A phenylalanine on a β-strand lies at the centre of this site on an acetyltransferase from Eubacteriales. The starting binder, a 68-residue miniprotein, pairs its second strand with that target strand and rests a helix alongside. All structures and binding effects described here are computed, not measured.

Target sequence: MSSKNKTQEVISTFICSRDKDIEHFLKEKAIEFKKVSKSRTYFIVDEEALELGDFNILAYFSLAIQVLKVPIEISNRKTKHLDGLFSKRDGEKITEFPVFLIGQLAKNDTYAKLITGKEILEYAISTIYKAHEKIGGRIVLVECADKKSLVDFYQSNEFEVIRQDEDKLIQLIRMIH

Starting binder: MFAFLKKRPRREDEDGDDDDDGRRNYRRLLVFELDEDKLDEVLRVARRLLRELRRLGDDGPDEVDFRV

Computed backbone of the complex, before any changes:
């Protein structure tokens, strides 16, 4: 079996019945996004599966770079915090910031009890730090549906809401220290 | 292709086996980038590294990064 066929077989084992867009991204977009350098997608596999010669995918996440646009109404102090030095550039308030986006973050339903969302997030953040060590970057962004459980999850992990437009995803950020 | 093996403390609710052996207080996870052509090589390298890390025991590193 070719490596390409084996990769597709492994991808097909991932199940997230609560969000078909997560399954769709992995199955239909992740490899193409890598090919054009739009994002990188990562699998998490445990030691037991590796010993058996298998990939039992516990979870996956996807990382990208992106620009975050914030409301102009945020304070100058907040703007400075996001920028690191300044609230204005050429006399105009800074409203756009480079960020590391966690574009996808999910458990495989098959192994939901073997890993927590907090652990997946910590691996995603750790991977971002490896890039940060080489190129800088101050901000991690996630976007989620307006569900209390999701917002509470991110807020309990050092994220804060930065933008919540009507009928759009909630944007939350965490600073890299 | 980037990948890393990282120690993970054994979770209290993970498969529930407290009598497994009291000397192992962690399991490792592999985090690796999805690439359509490199799965076999990632597996081969990761398995080799796991054998070496077990030989080192608690003296082994918390994380081993590698590329394929």
């Amino acid at each position: 079996m070719s490596s390409k066929n084996k990769t597709q077989e492994v991808i097909s084992t991932f199940i997230c019945s609560r969000d078909k867009d997560i399954e769709h991204f992995l199955k239909e977009k992740a490899i193409e996004f890598k090919k054009v350098s739009k994002s990188r997608t990562y699998f998490i596999v445990d030691e037991e599966a590796l010993e058996l010669g298998d990939f039992n995918i516990l979870a996956y996440f996807s990382l990208a770079i992106q620009v975050l646009k914030v409301p102009i109404e945020i304070s100058n102090r907040k703007t400075k915090h996001l920028d690191g030095l300044f609230s204005k550039r050429d006399g105009e308030k800074i409203t756009e910031f480079p960020v590391f986006l966690i574009g996808q973050l999910a458990k495989n339903d098959t192994y939901a009890k073997l890993i927590t969302g907090k652990e997946i997030l910590e691996y995603a953040i750790s991977t971002i730090y490896k890039a940060h060590e080489k190129i800088g970057g101050r901000i991690v962004l996630v976007e989620c549906a307006d569900k209390k459980s999701l917002v509470d999850f991110y807020q309990s992990n050092e994220f804060e809401v930065i933008r919540q437009d009507e009928d759009k995803l909630i944007q939350l950020i965490r600073m890299i220290h | 292709m980037f990948a890393f093996l990282k120690k993970r403390p054994r979770r209290e609710d993970e498969d529930g086996d407290d009598d497994d052996d009291g000397r192992r207080n962690y399991r490792r996870l592999l985090v690796f980038e999805l690439d359509e052509d490199k799965l076999d090589e990632v597996l081969r390298v990761a398995r080799r590294l796991l054998r070496e890390l077990r030989r080192l025991g608690d003296d082994g590193p918390d994380e081993v990064d590698f590329r394929v």

## Step 1: Positions 36 and 38

Binder glutamate 36 is mutated to serine and lysine 38 to glutamate, both in a loop. Glu36 forms salt bridges with target Lys4 and Lys35 and packs against Ile31, while Lys38 grazes target Ser3. With these mutations included, the binder is predicted to underperform the parent sequence, the best design so far. Ser36 still reaches target Lys4 and Ile31, and Glu38 makes no stable contact. The lost salt bridges may be responsible.

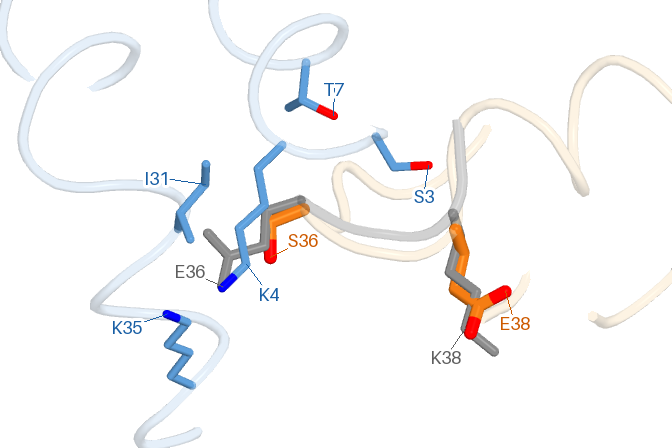
Glutamate 36 to serine and lysine 38 to glutamate near target Ser3, Lys4 and Lys35, with old side chains gray, new ones orange and target residues blue. The close-ups each come from a single predicted structure, whose polar contacts are dashed; the discussion ignores those that don't recur across predictions.

## Step 2: Positions 5 and 39

Leucine 5 becomes valine and leucine 39 becomes alanine. Leu5, in the first strand, brushes target Leu50; helical Leu39 packs against target Lys6, Val10 and Phe55. This variant, set against the parent sequence, is a weaker binder in the model. Val5 loses contact, and Ala39 reaches only target Lys6 and Thr7, probably leaving a hydrophobic patch underfilled.

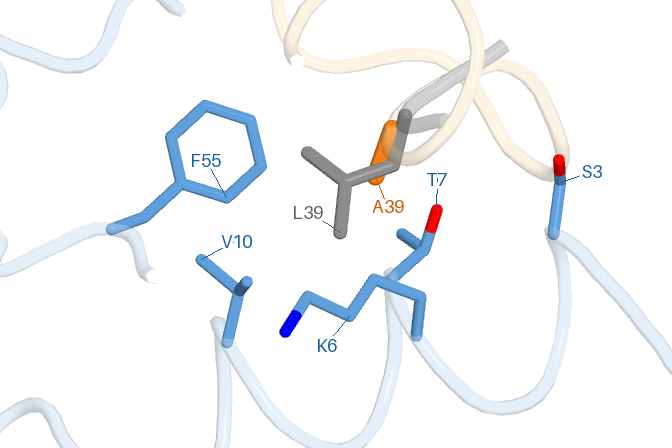
Leucine 39 to alanine, with target Lys6, Thr7, Val10 and Phe55.

## Step 3: Positions 36 and 50

Glutamate 36, partner of target Lys4 and Lys35, becomes lysine. The binder's helical leucine 50, which rests on target Glu47 and Leu50, becomes glycine. The prediction is a large regression from the parent sequence. Both new residues make only glancing contact, and the binder shifts. Positive charge among lysines and a helix-weakening glycine could each contribute.

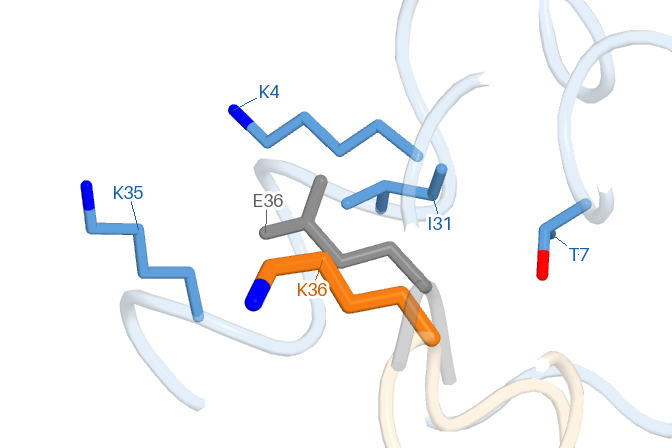
Glutamate 36 to lysine, with target Lys4, Thr7, Ile31 and Lys35.

## Step 4: Position 18

Aspartate 18, a loop residue with no stable target contact, becomes serine. Predicted affinity is improved, and this variant becomes the parent sequence. Ser18 also makes no stable contact, so the interface does not explain the gain.

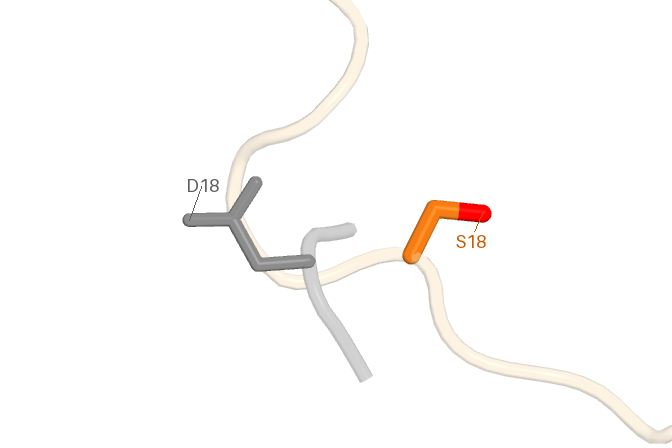
Aspartate 18 to serine, with the earlier binder superposed on the variant's pose and no target residue near enough to draw.

## Step 5: Positions 14 and 46

Loop glutamate 14 becomes lysine and helical alanine 46 becomes arginine. Glu14 lightly touches target Lys113 and Leu114, and Ala46 lightly touches target Leu50. As long as both mutations are present, the binder is expected to fall far below the parent sequence. Lys14 loses contact. Arg46 gains salt bridges to target Glu47 and Glu51, but binder Leu29, Leu30 and Leu43 each lose a packing contact, suggesting that its bulk disrupts the neighbouring fit.

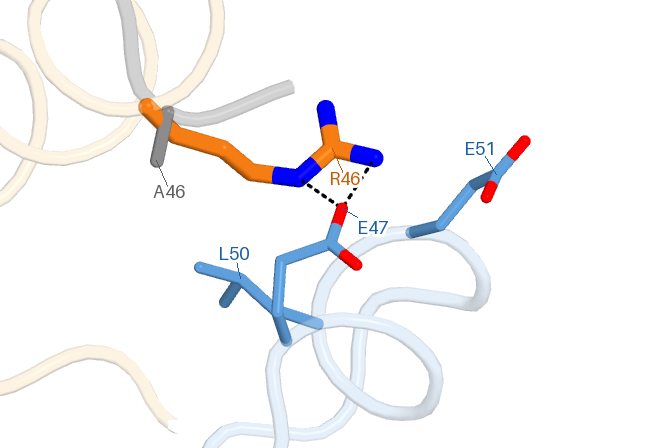
Alanine 46 to arginine, with target Glu47, Leu50 and Glu51.

## Step 6: Position 47

Helical arginine 47 becomes glutamine. The arginine packs on target Leu50 and hydrogen-bonds to the backbone of Leu50 and Glu51. The variant is computed to bind about as well as the parent sequence, which is retained. Gln47 keeps the bond to target Leu50, so a neutral donor appears sufficient.

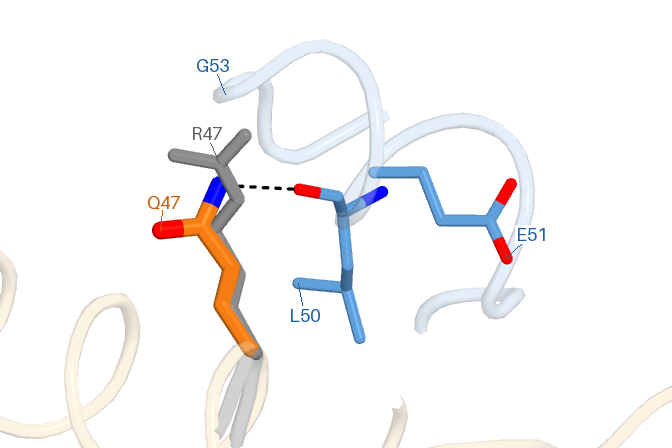
Arginine 47 to glutamine, with target Leu50, Glu51 and Gly53.

## Step 7: Position 50

Binder leucine 50, packed against target Glu47 and Leu50, becomes glutamate. The modelled result is a steep decline from the parent sequence. Glu50 loses the leucine contact and sits close to target Glu47 and Glu51, where repulsion is likely. Lost hydrophobic packing would also fit the glycine result in step 3.

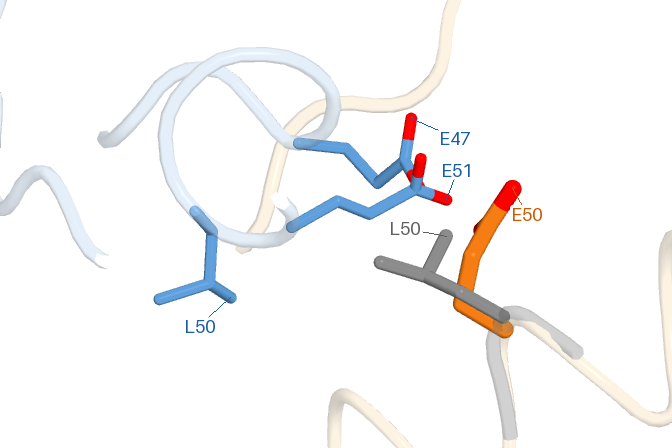
Leucine 50 to glutamate, with target Glu47, Leu50 and Glu51.

## Step 8: Positions 28 and 47

Arginine 28 becomes isoleucine and arginine 47 becomes aspartate. Arg28, in the second strand, bonds through its backbone to target Glu47; Arg47 bonds to the backbone of target Leu50 and Glu51. Predicted affinity is compromised relative to the parent sequence. Ile28 preserves its bonds, whereas Asp47 only grazes target Leu50. Aspartate is the likelier cause, since it cannot donate a side-chain hydrogen bond as arginine and glutamine do.

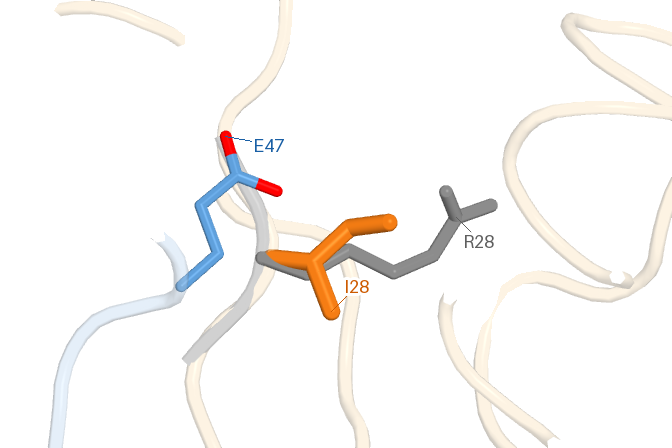
Arginine 28 to isoleucine, with target Glu47.

## Step 9: Positions 31 and 39

Valine 31 becomes alanine and leucine 39 becomes phenylalanine. Val31, in the second strand, packs against target Tyr42, Phe61 and Tyr123; Leu39 covers target Lys6, Val10 and Phe55. Carrying both, the binder is expected to trail the parent sequence. Phe39 extends to target Thr7 and Phe43, but Ala31 largely withdraws from the aromatic cluster, which may outweigh the added packing.

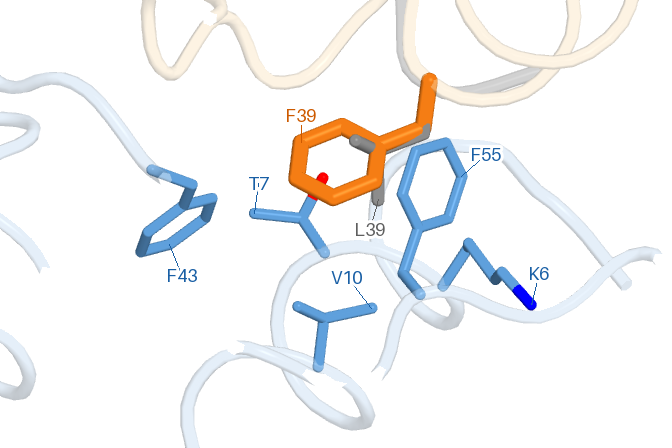
Leucine 39 to phenylalanine, with target Lys6, Val10, Phe43 and Phe55.

## Step 10: Positions 31 and 63

Valine 31, seated in that aromatic cluster, becomes proline. Glutamate 63, which forms a salt bridge from the third strand to target Lys130, becomes threonine. This variant is a far weaker predicted binder than the parent sequence. The model cannot place it reliably, so its contacts are unknown. Proline lacks a backbone amide hydrogen and plausibly distorts the pairing strand.

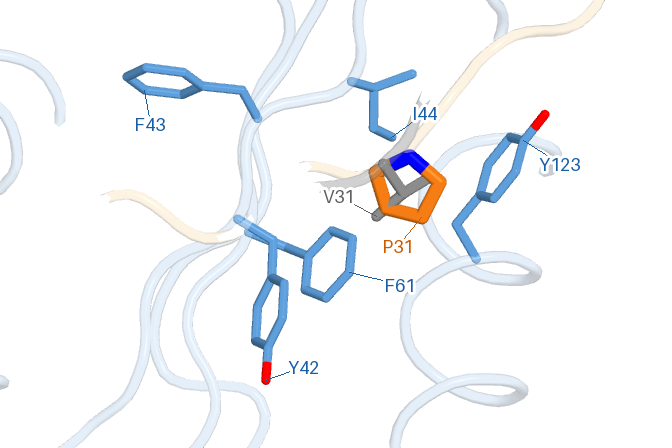
Valine 31 to proline, with target Tyr42, Phe61 and Tyr123.

## Step 11: Position 35

Loop aspartate 35, which pairs with target Lys34, becomes threonine. The calculation shows a regression from the parent sequence. Thr35 makes a backbone hydrogen bond to target Thr7, which apparently does not compensate for the lost salt bridge.

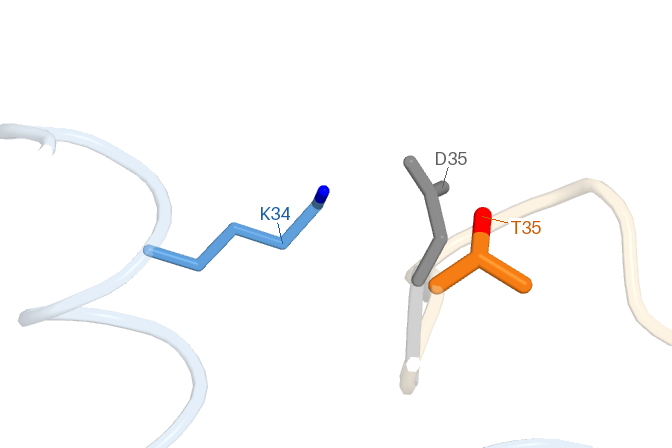
Aspartate 35 to threonine, with target Lys34.

## Step 12: Positions 4 and 8

In the first strand, phenylalanine 4 becomes histidine and arginine 8 becomes asparagine. Phe4 packs on target Lys130; Arg8 bonds to the backbone of target Leu114 and pairs with Glu119. Predicted affinity is essentially unaltered, and the parent sequence stays. His4 makes only light contact, and Asn8 hydrogen-bonds to target Tyr123. Binder Arg27 takes over the former bonds of Arg8, perhaps offsetting the loss.

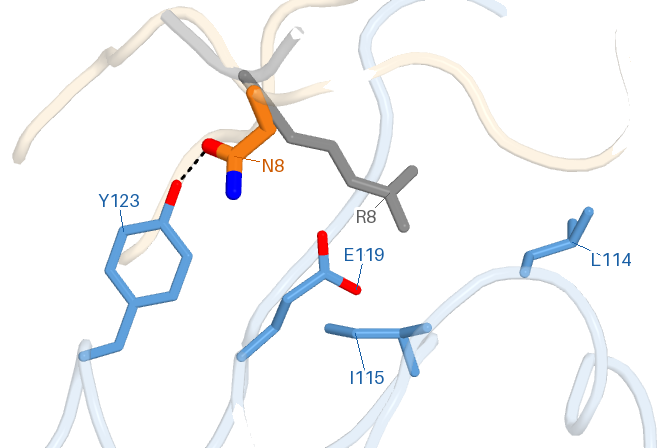
Arginine 8 to asparagine, with target Leu114, Glu119 and Tyr123.

## Step 13: Position 32

Phenylalanine 32, in the second strand, becomes leucine. The phenylalanine pairs with the backbone of target Phe43 and packs against Phe43, Val45 and Phe55. With leucine in place, the binder is modelled to underperform the parent sequence. Leu32 keeps the backbone pairing and touches both target phenylalanines but misses Val45, suggesting that the larger, flat ring fills this surface better.

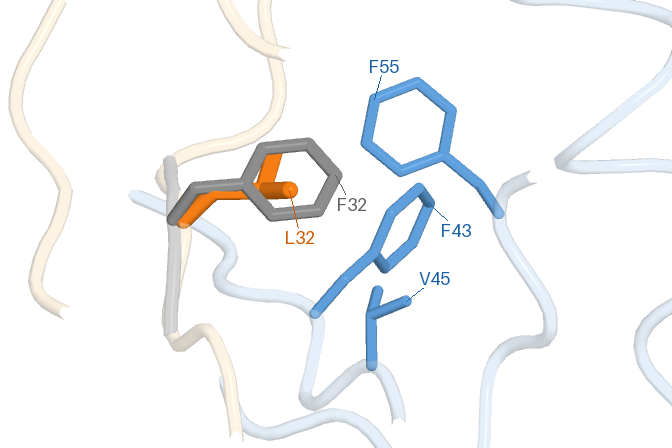
Phenylalanine 32 to leucine, with target Phe43, Val45 and Phe55.

## Step 14: Positions 24 and 36

Loop residues arginine 24 and glutamate 36 become serine and asparagine, respectively. Arg24 forms a salt bridge with target Glu47, and Glu36 with target Lys35. Set against the parent sequence, the variant is a weaker predicted binder. Ser24 loses contact, while Asn36 retains packing on target Lys4 and Ile31 without the charge pairing. Either lost salt bridge could account for the decline.

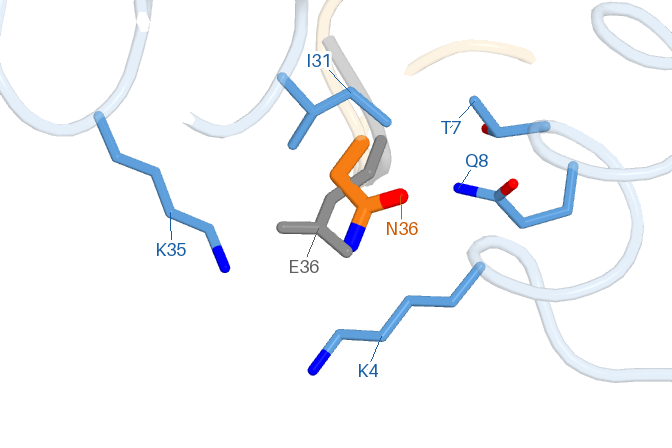
Glutamate 36 to asparagine, with target Lys4, Thr7, Ile31 and Lys35.

## Step 15: Positions 28 and 54

Arginine 28 becomes phenylalanine and helical arginine 54 becomes leucine. Arg28 bonds through its backbone to target Glu47, and Arg54 pairs with target Glu51. The prediction is an improvement on the parent sequence, and both mutations are kept. Phe28 preserves the backbone bonds, while Leu54 merely brushes target Glu47 and Glu51. These contacts do not explain the gain, and neither mutation can be credited alone.

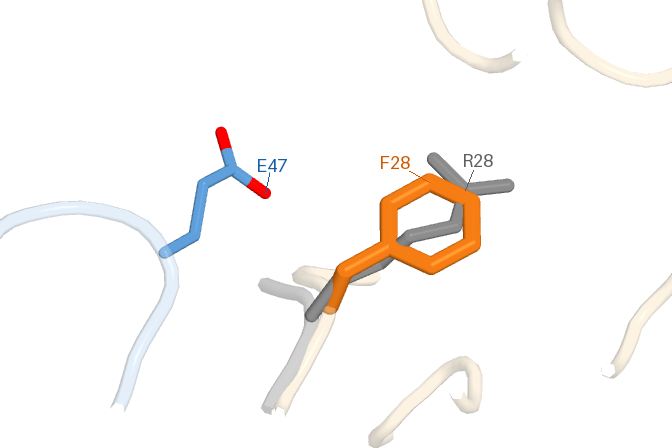
Arginine 28 to phenylalanine, with target Glu47.

## The resulting design

The best design carries aspartate 18 to serine, arginine 28 to phenylalanine and arginine 54 to leucine. It is predicted to outbind the starting binder, with a confidently modelled interface.

Final binder: MFAFLKKRPRREDEDGDSDDDGRRNYRFLLVFELDEDKLDEVLRVARRLLRELLRLGDDGPDEVDFRV

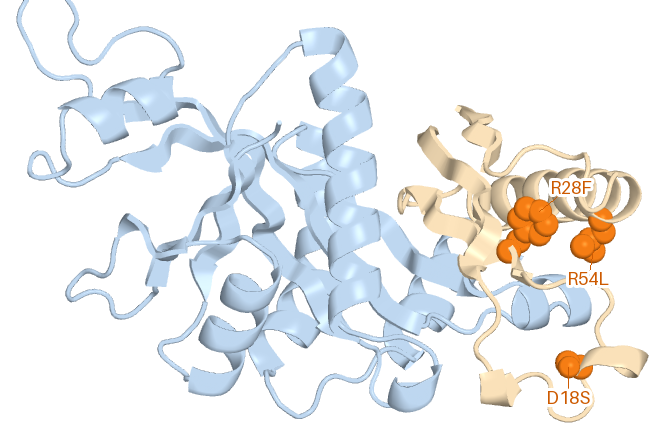
The final complex, with the target pale blue, the binder pale orange and side chains differing from the start as orange spheres.

## What the target favors

The predictions favor an intact strand at binder positions 28 to 34, paired with the backbone of target Thr41, Phe43, Val45 and Glu47. Hydrophobic side chains surround this pairing: valine at 31 against the target's aromatic cluster, phenylalanine at 32 over target Phe43 and Phe55, and leucines at 39 and 50. Acidic residues at 35 and 36 suit the target's lysines, and position 47 accepts a long hydrogen-bond donor, charged or neutral.

The predictions disfavor glutamate at 50, leucine at 32 and loss of the charge at 35. Evidence for keeping positions 31, 36 and 39, and for avoiding proline in the strand, glycine at 50, bulk at 46 and aspartate at 47, comes from paired mutations and is less certain.